# Fitting a nanobody to a thioesterase domain protein

An exposed strand beside a helix poses a mixed chemical problem. The strand's backbone offers hydrogen bonds that demand precise alignment, while the surrounding side chains range from oily to charged. Here a nanobody faces such a site on a thioesterase domain-containing protein from Brevundimonas.

All structures and binding outcomes below come from computation rather than experiment.

Target sequence: MTTAFSHPLRVRWAEVDAQGVVFNPNYFLYADVAATEFLRALGVVQTSTPDLLESYVVDARASFRAPARFDDLLDIGVRVDRIGRSSYALRIDVMRDGAVLVEVWLTYVRAVDGASIPLSETFRLALAATTSAGESSEDGKP

Starting nanobody: DVQLVESGGGLVQPGGSLRLSCAASGRTFSTDSMGWFRQAPGKEREFIGAINWSSGSKYYALSEYGRFTISRDNSKNTLYLQMNSLRPEDTAVYYCAASRAPIPTRPDQADYWGQGTLVTVSS

Predicted starting complex, target first:
Amino acid sequence: MTTAFSHPLRVRWAEVDAQGVVFNPNYFLYADVAATEFLRALGVVQTSTPDLLESYVVDARASFRAPARFDDLLDIGVRVDRIGRSSYALRIDVMRDGAVLVEVWLTYVRAVDGASIPLSETFRLALAATTSAGESSEDGKP
Amino acid sequence: DVQLVESGGGLVQPGGSLRLSCAASGRTFSTDSMGWFRQAPGKEREFIGAINWSSGSKYYALSEYGRFTISRDNSKNTLYLQMNSLRPEDTAVYYCAASRAPIPTRPDQADYWGQGTLVTVSS
């Protein structure tokens, strides 16, 4: 299944700073909320709880193009950027009225007792179902 | 039981716009999502998009993304489909669906169906 996913979020008073714009770290909270709703929509929260509880963010990046302000209604798009053996990456776009305000990249690794372990087949298949058929993470292609 | 009634279909010229409505009644609290499907003559019913009731999250079939917008008015218990830039290929019967699934992308994942509303895109 190839779909476009978005989660609506209204900016609340507590999330803005003294300049009237969203305090930058809160965009990672927005990304996490949307990512969780993305996984819930795929059924992962209900069926792949071990992967969810055993995955940790190992890399988080954001590009801030324009600020969100109090009471903005945002649309937060989530898509799978990459699926590895023990890791996966999400690309999250924080949007207002179709314009991208902030881009967020999150990379997760499944790990138990300090060691990475493979993503479960159920979880991997759920993520893969949202991407283009045949997409690969291979490096050496021509 | 959930009852779904679509309205707003009709004849429209290519490039035009149309807004479909789906009024829901009955035990709507027993479903988690609502969505739109369509069926062109001789084809299988295909997914257009859905909204999860509690989260507000939306899903669209990639081919329809950007032209079609789903929205819901909770006070009226009504689902909408705004269709823009219509093409002759959009001619179909449009169905509203309600589901216990978080995202009902296949017809067998829908628990309730409306009777459909015909949209004809022709010059």

Numbering is sequential along each chain, with no antibody scheme applied. The starting binder pairs its Lys58 and Tyr60 backbones with target Ser6 and Ala4, while its CDR3 loop meets the helix at Ala41. Each mutant is built on the best design so far, the current lead.

## Y59M

Binder Tyr59, in CDR2, rests against target Phe5 and Ala41. The Y59M mutant is predicted to bind far more avidly than the starting design and becomes the current lead.

Met59 lies against target Thr3 and Phe5. In the binder's framework, Phe47 gains contact with target Met1, and Leu62 forms a backbone hydrogen bond with target Thr2. A slimmer, flexible side chain probably lets the binder settle along more of the target's N-terminus.

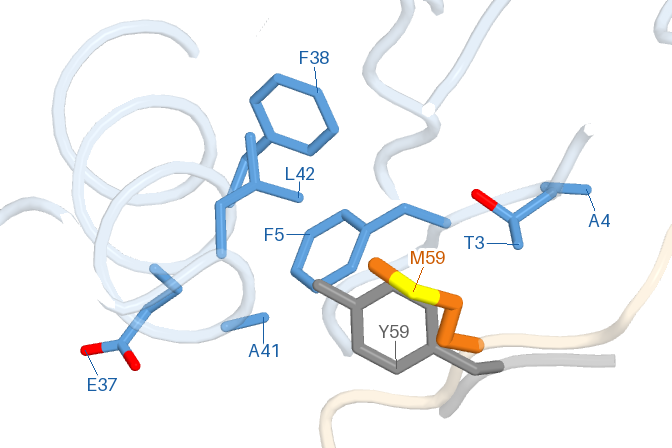
Y59M, with the old side chain gray, the new one orange and target residues, including Thr3, Phe5 and Ala41, blue. In every panel, a dashed line is a polar contact in that particular model; some don't hold up in repeat predictions, and the text doesn't count them.

## M59L

Leucine replaces binder Met59, which touches target Thr3 and Phe5. Versus the current lead, M59L is expected to bind worse, so methionine stays.

Leucine keeps both partners. Its branched shape may fit them less comfortably, despite similar hydrophobicity.

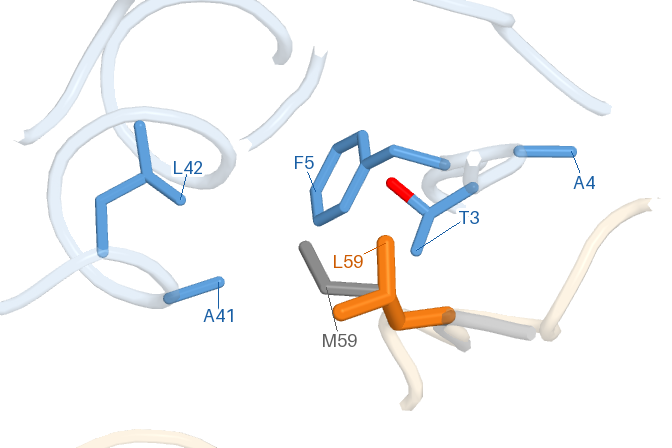
M59L beside target Thr3, Phe5 and Leu42.

## S57N

Binder Ser57, in CDR2, contacts target Phe5 and hydrogen-bonds to His7. The computed verdict on S57N is reduced binding, and serine is kept.

Asparagine preserves those interactions and adds a hydrogen bond to target Glu37, so the contacts don't explain the loss. The larger amide may be costly to accommodate.

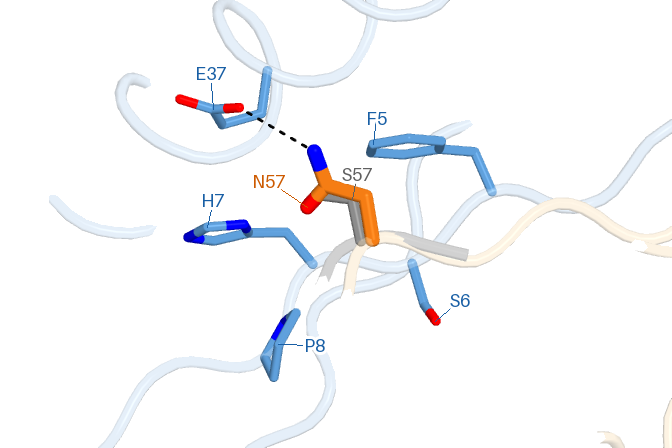
S57N with target Phe5, His7 and Glu37.

## I103E

Binder Ile103, in CDR3, leans on target Ala41. I103E is flagged in the prediction as probably looser than the current lead, and is dropped.

Glutamate still reaches Ala41, but a methyl group cannot replace the water a carboxylate gives up, which likely makes this a poor pairing.

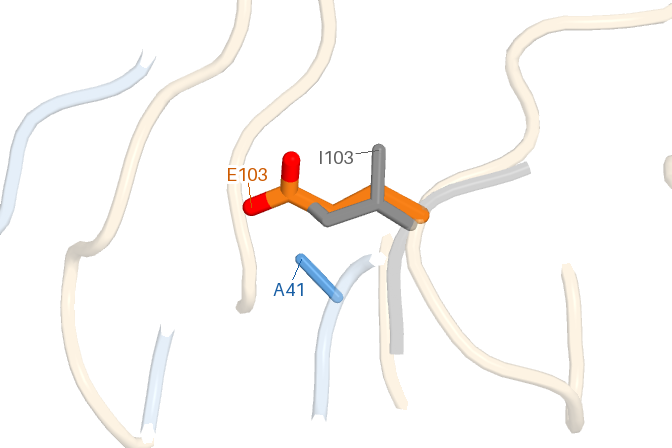
I103E next to target Ala41.

## S57L

This change puts leucine at binder Ser57, the partner of target Phe5 and His7. After S57L, the predicted affinity is far lower, and serine stays.

The mutant cannot be placed reliably on the target, so its contacts are unknown. Extra bulk and the loss of the hydroxyl are plausible causes.

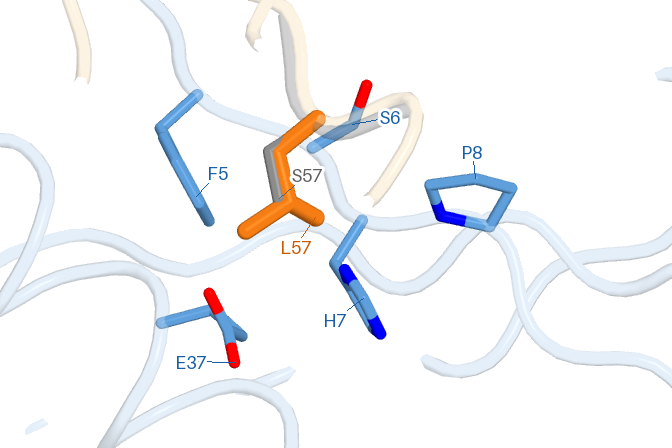
S57L laid onto the earlier design's pose, near target Phe5, His7 and Glu37.

## S55H

Binder Ser55, in CDR2, only grazes target His7, Pro8 and Glu37. The S55H mutant is expected to bind less avidly than the current lead and is set aside.

Histidine brushes the same residues just as lightly, leaving the decline unexplained.

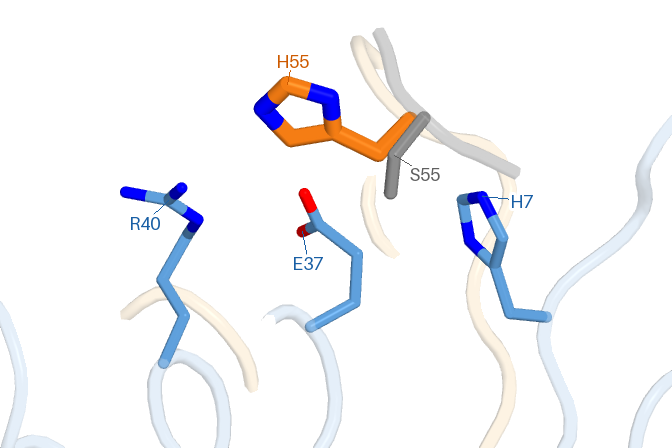
S55H near target His7, Glu37 and Arg40.

## M59I

Isoleucine takes the place of binder Met59 against target Thr3 and Phe5. Versus the current lead, M59I binds worse in the model and is not kept.

Ile59 holds Thr3 but loses Phe5. A shorter chain that branches near the backbone probably cannot span both.

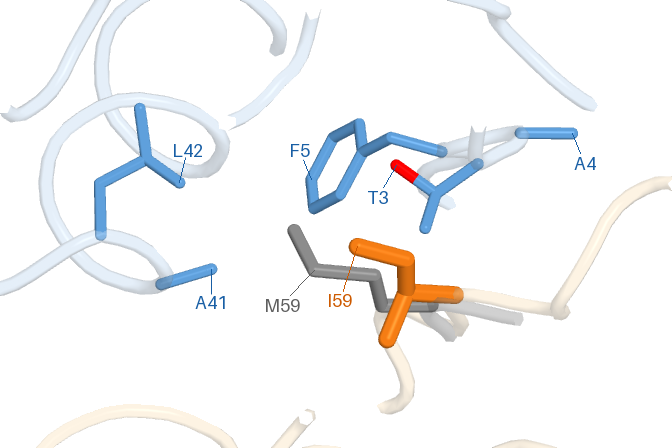
M59I with target Thr3, Ala4 and Phe5.

## S55G

Glycine removes the side chain of binder Ser55, which skims target His7, Pro8 and Glu37. The predicted verdict on S55G is reduced binding, so serine remains.

Only the faint Glu37 contact disappears. That may matter, or glycine may make the loop more flexible and costlier to order.

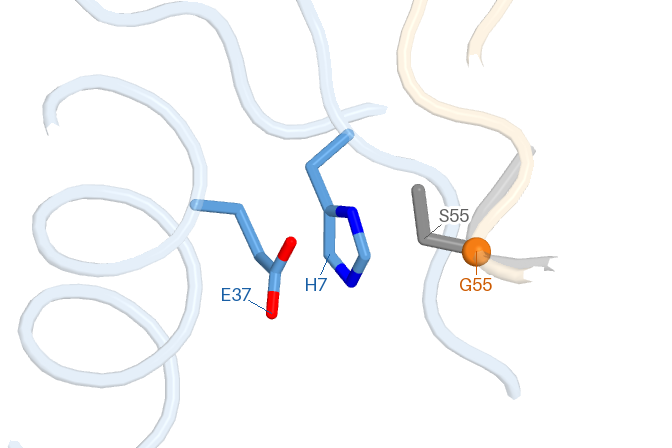
S55G near target His7 and Glu37.

## M59H

Histidine brings a polar ring to binder position 59, where methionine meets target Thr3 and Phe5. The prediction flags M59H as probably far looser than the current lead, which stands.

No trustworthy bound arrangement emerges. A rigid, polar ring presumably substitutes poorly for a pliable, nonpolar chain.

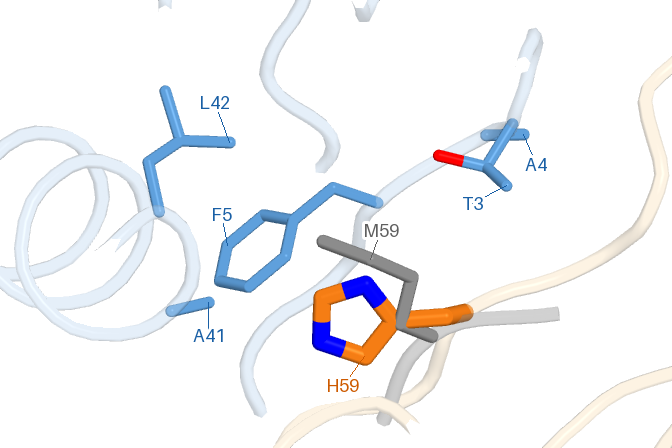
M59H with target Thr3, Phe5 and Ala41.

## S55R

Arginine replaces binder Ser55 at the fringe of target His7, Pro8 and Glu37. After S55R, the computed affinity is about the same, and the change is not adopted.

Arg55 forms a salt bridge with target Glu37 but also presses against target Arg40. Attraction to one and repulsion from the other may roughly cancel.

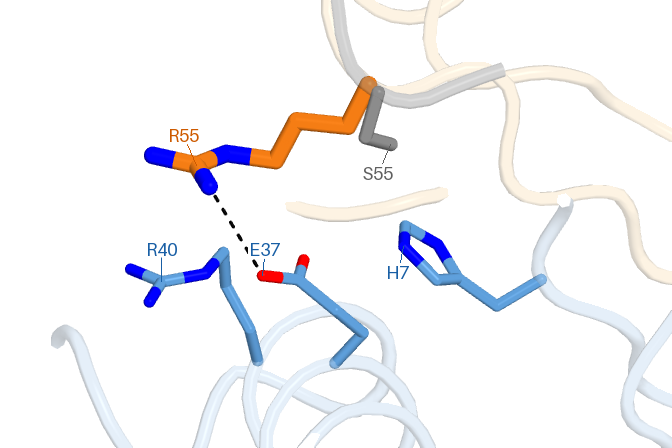
S55R with target His7, Glu37 and Arg40.

## P102M

Binder Pro102, in CDR3, sits against Arg40 on the target helix. The P102M mutant is predicted to bind more avidly than the current lead, so this change is carried forward with Y59M.

Met102 contacts target Leu42 instead, and binder Phe47 picks up target Thr3. The longer nonpolar chain probably benefits from reaching a hydrophobic partner, though releasing proline's backbone constraint could also help.

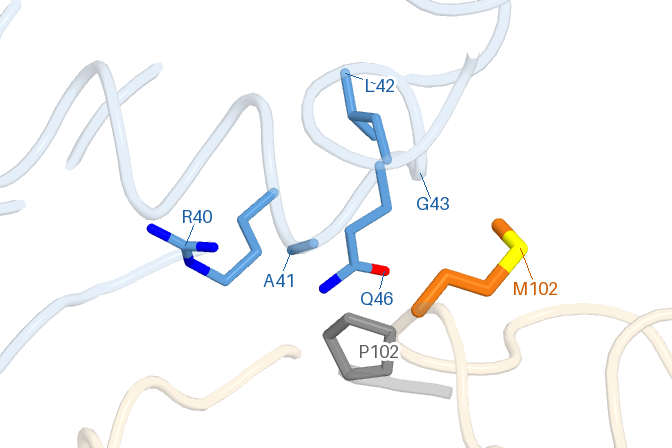
P102M beside target Arg40, Leu42 and Gly43.

## I103F

In the current lead, binder Ile103 both touches target Ala41 and shares a backbone hydrogen bond with it. Versus that lead, I103F is modelled to bind far worse and is discarded.

Phe103 contacts target Phe5 and Ala41 but loses the hydrogen bond. Binder Met59 loses target Phe5, binder Phe47 loses target Thr3, and binder Met102 shifts from target Leu42 to Arg40 and Ala41. The ring seems to gain its place by disturbing its neighbours.

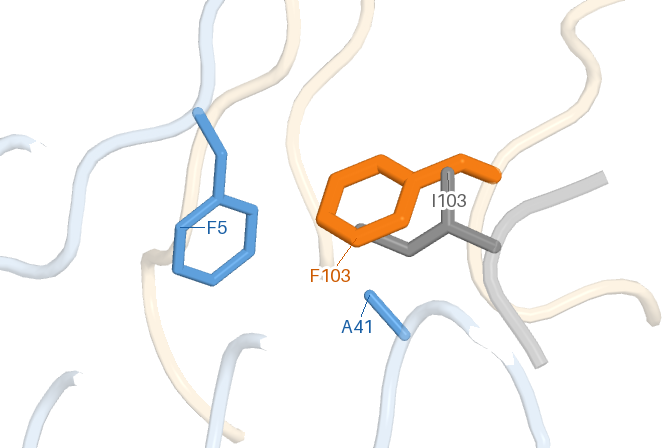
I103F with target Phe5 and Ala41.

## M59Y

This change restores tyrosine at binder Met59, which contacts target Thr3 and Phe5. The computed verdict on M59Y is greatly reduced binding, and methionine is retained.

Tyr59 touches only Phe5. Binder Phe47 and Met102 also part from target Thr3 and Leu42, respectively, suggesting that the ring alters how the whole binder sits.

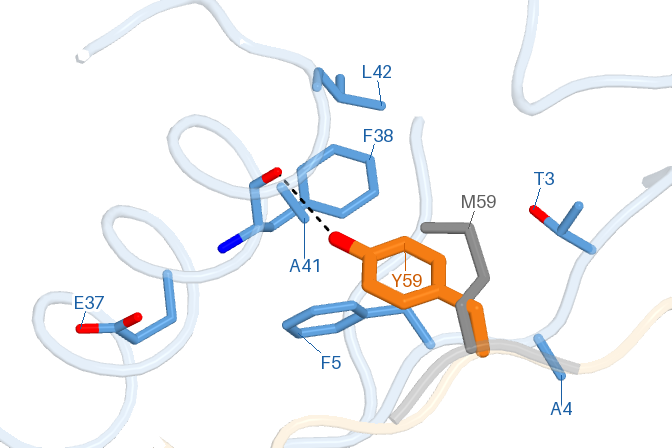
M59Y among target Thr3, Phe5, Ala41 and Leu42.

## M59Q

Glutamine offers a similar length to binder Met59, the neighbour of target Thr3 and Phe5. M59Q is flagged by the model as probably far looser than the current lead, and is left behind.

Gln59 touches and hydrogen-bonds to Thr3 but loses Phe5, while binder Met102 adds target Gly43. Length alone appears insufficient, as a polar amide likely suits the phenyl ring less well than methionine's thioether does.

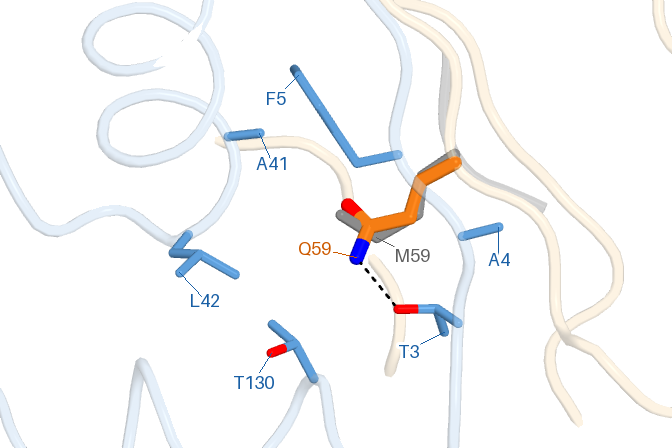
M59Q near target Thr3, Phe5 and Thr130.

## G56N

Binder Gly56, in CDR2, makes glancing contact with target Pro8. After G56N, the expected affinity is about the same, so the current lead keeps glycine.

Asn56 rests more fully against Pro8, and binder Met102 gains target Gly43. These peripheral contacts apparently add little.

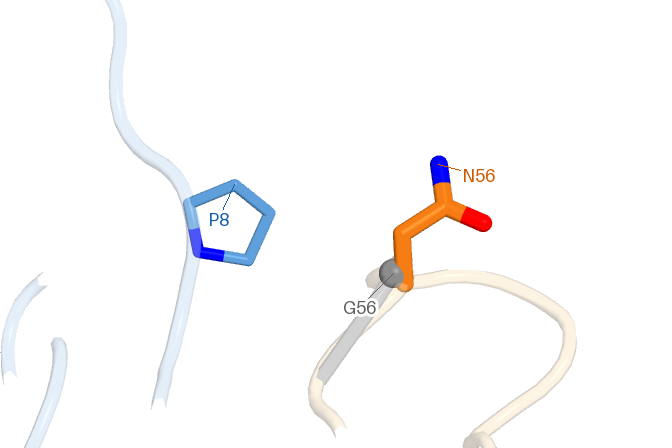
G56N beside target Pro8.

## M59W

Tryptophan puts a large ring system where binder Met59 meets target Thr3 and Phe5. The M59W mutant is predicted to bind far less avidly than the current lead and is rejected.

Trp59 hydrogen-bonds to target Thr3 and contacts Thr3, Phe5, Phe38, Leu42 and Thr130, while binder Met102 loses Leu42. Its broad reach may reflect crowding rather than a good fit.

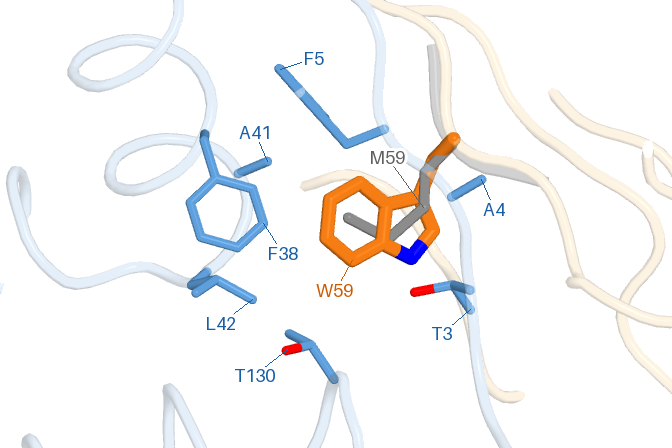
M59W among target Thr3, Phe5, Phe38, Leu42 and Thr130.

## What this target wants

The best design is Y59M+P102M, with a confidently modelled interface and far better predicted binding than the start.

Final sequence: DVQLVESGGGLVQPGGSLRLSCAASGRTFSTDSMGWFRQAPGKEREFIGAINWSSGSKMYALSEYGRFTISRDNSKNTLYLQMNSLRPEDTAVYYCAASRAMIPTRPDQADYWGQGTLVTVSS

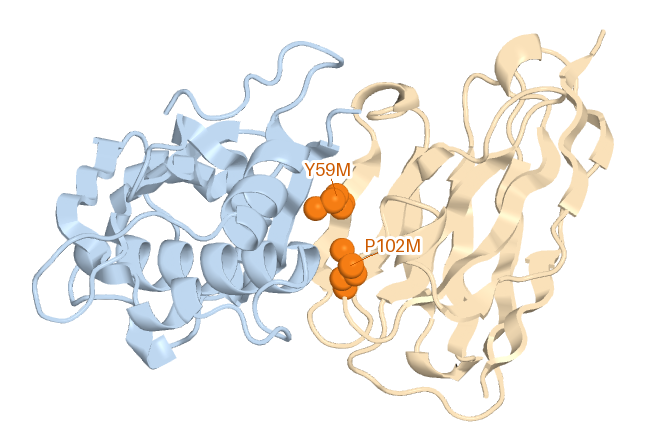
The whole final complex, with the target pale blue, the binder pale orange and the Y59M+P102M side chains as orange spheres.

The predictions favor a binder that follows the target's N-terminal segment, with Lys58, Tyr60 and Leu62 making backbone hydrogen bonds to target Ser6, Ala4 and Thr2. Binder Phe47, Tyr65 and Thr105 add packing along that stretch.

At binder position 59, they favor a slender, flexible, nonpolar chain across target Thr3 and Phe5, and methionine beats every alternative tried. Position 57 does best with small, polar serine beside target His7. Along the helix, the preference is for Met102 reaching target Leu42 and Ile103 holding target Ala41 through both packing and a backbone hydrogen bond.

The predictions argue against rings, branching or polar groups at 59, larger residues at 57, glutamate or phenylalanine at 103, and histidine or glycine at 55. They give no net reward for the salt bridge at 55 or the extra packing at 56, and they disfavor new contacts that come at the expense of the fit along the strand and helix.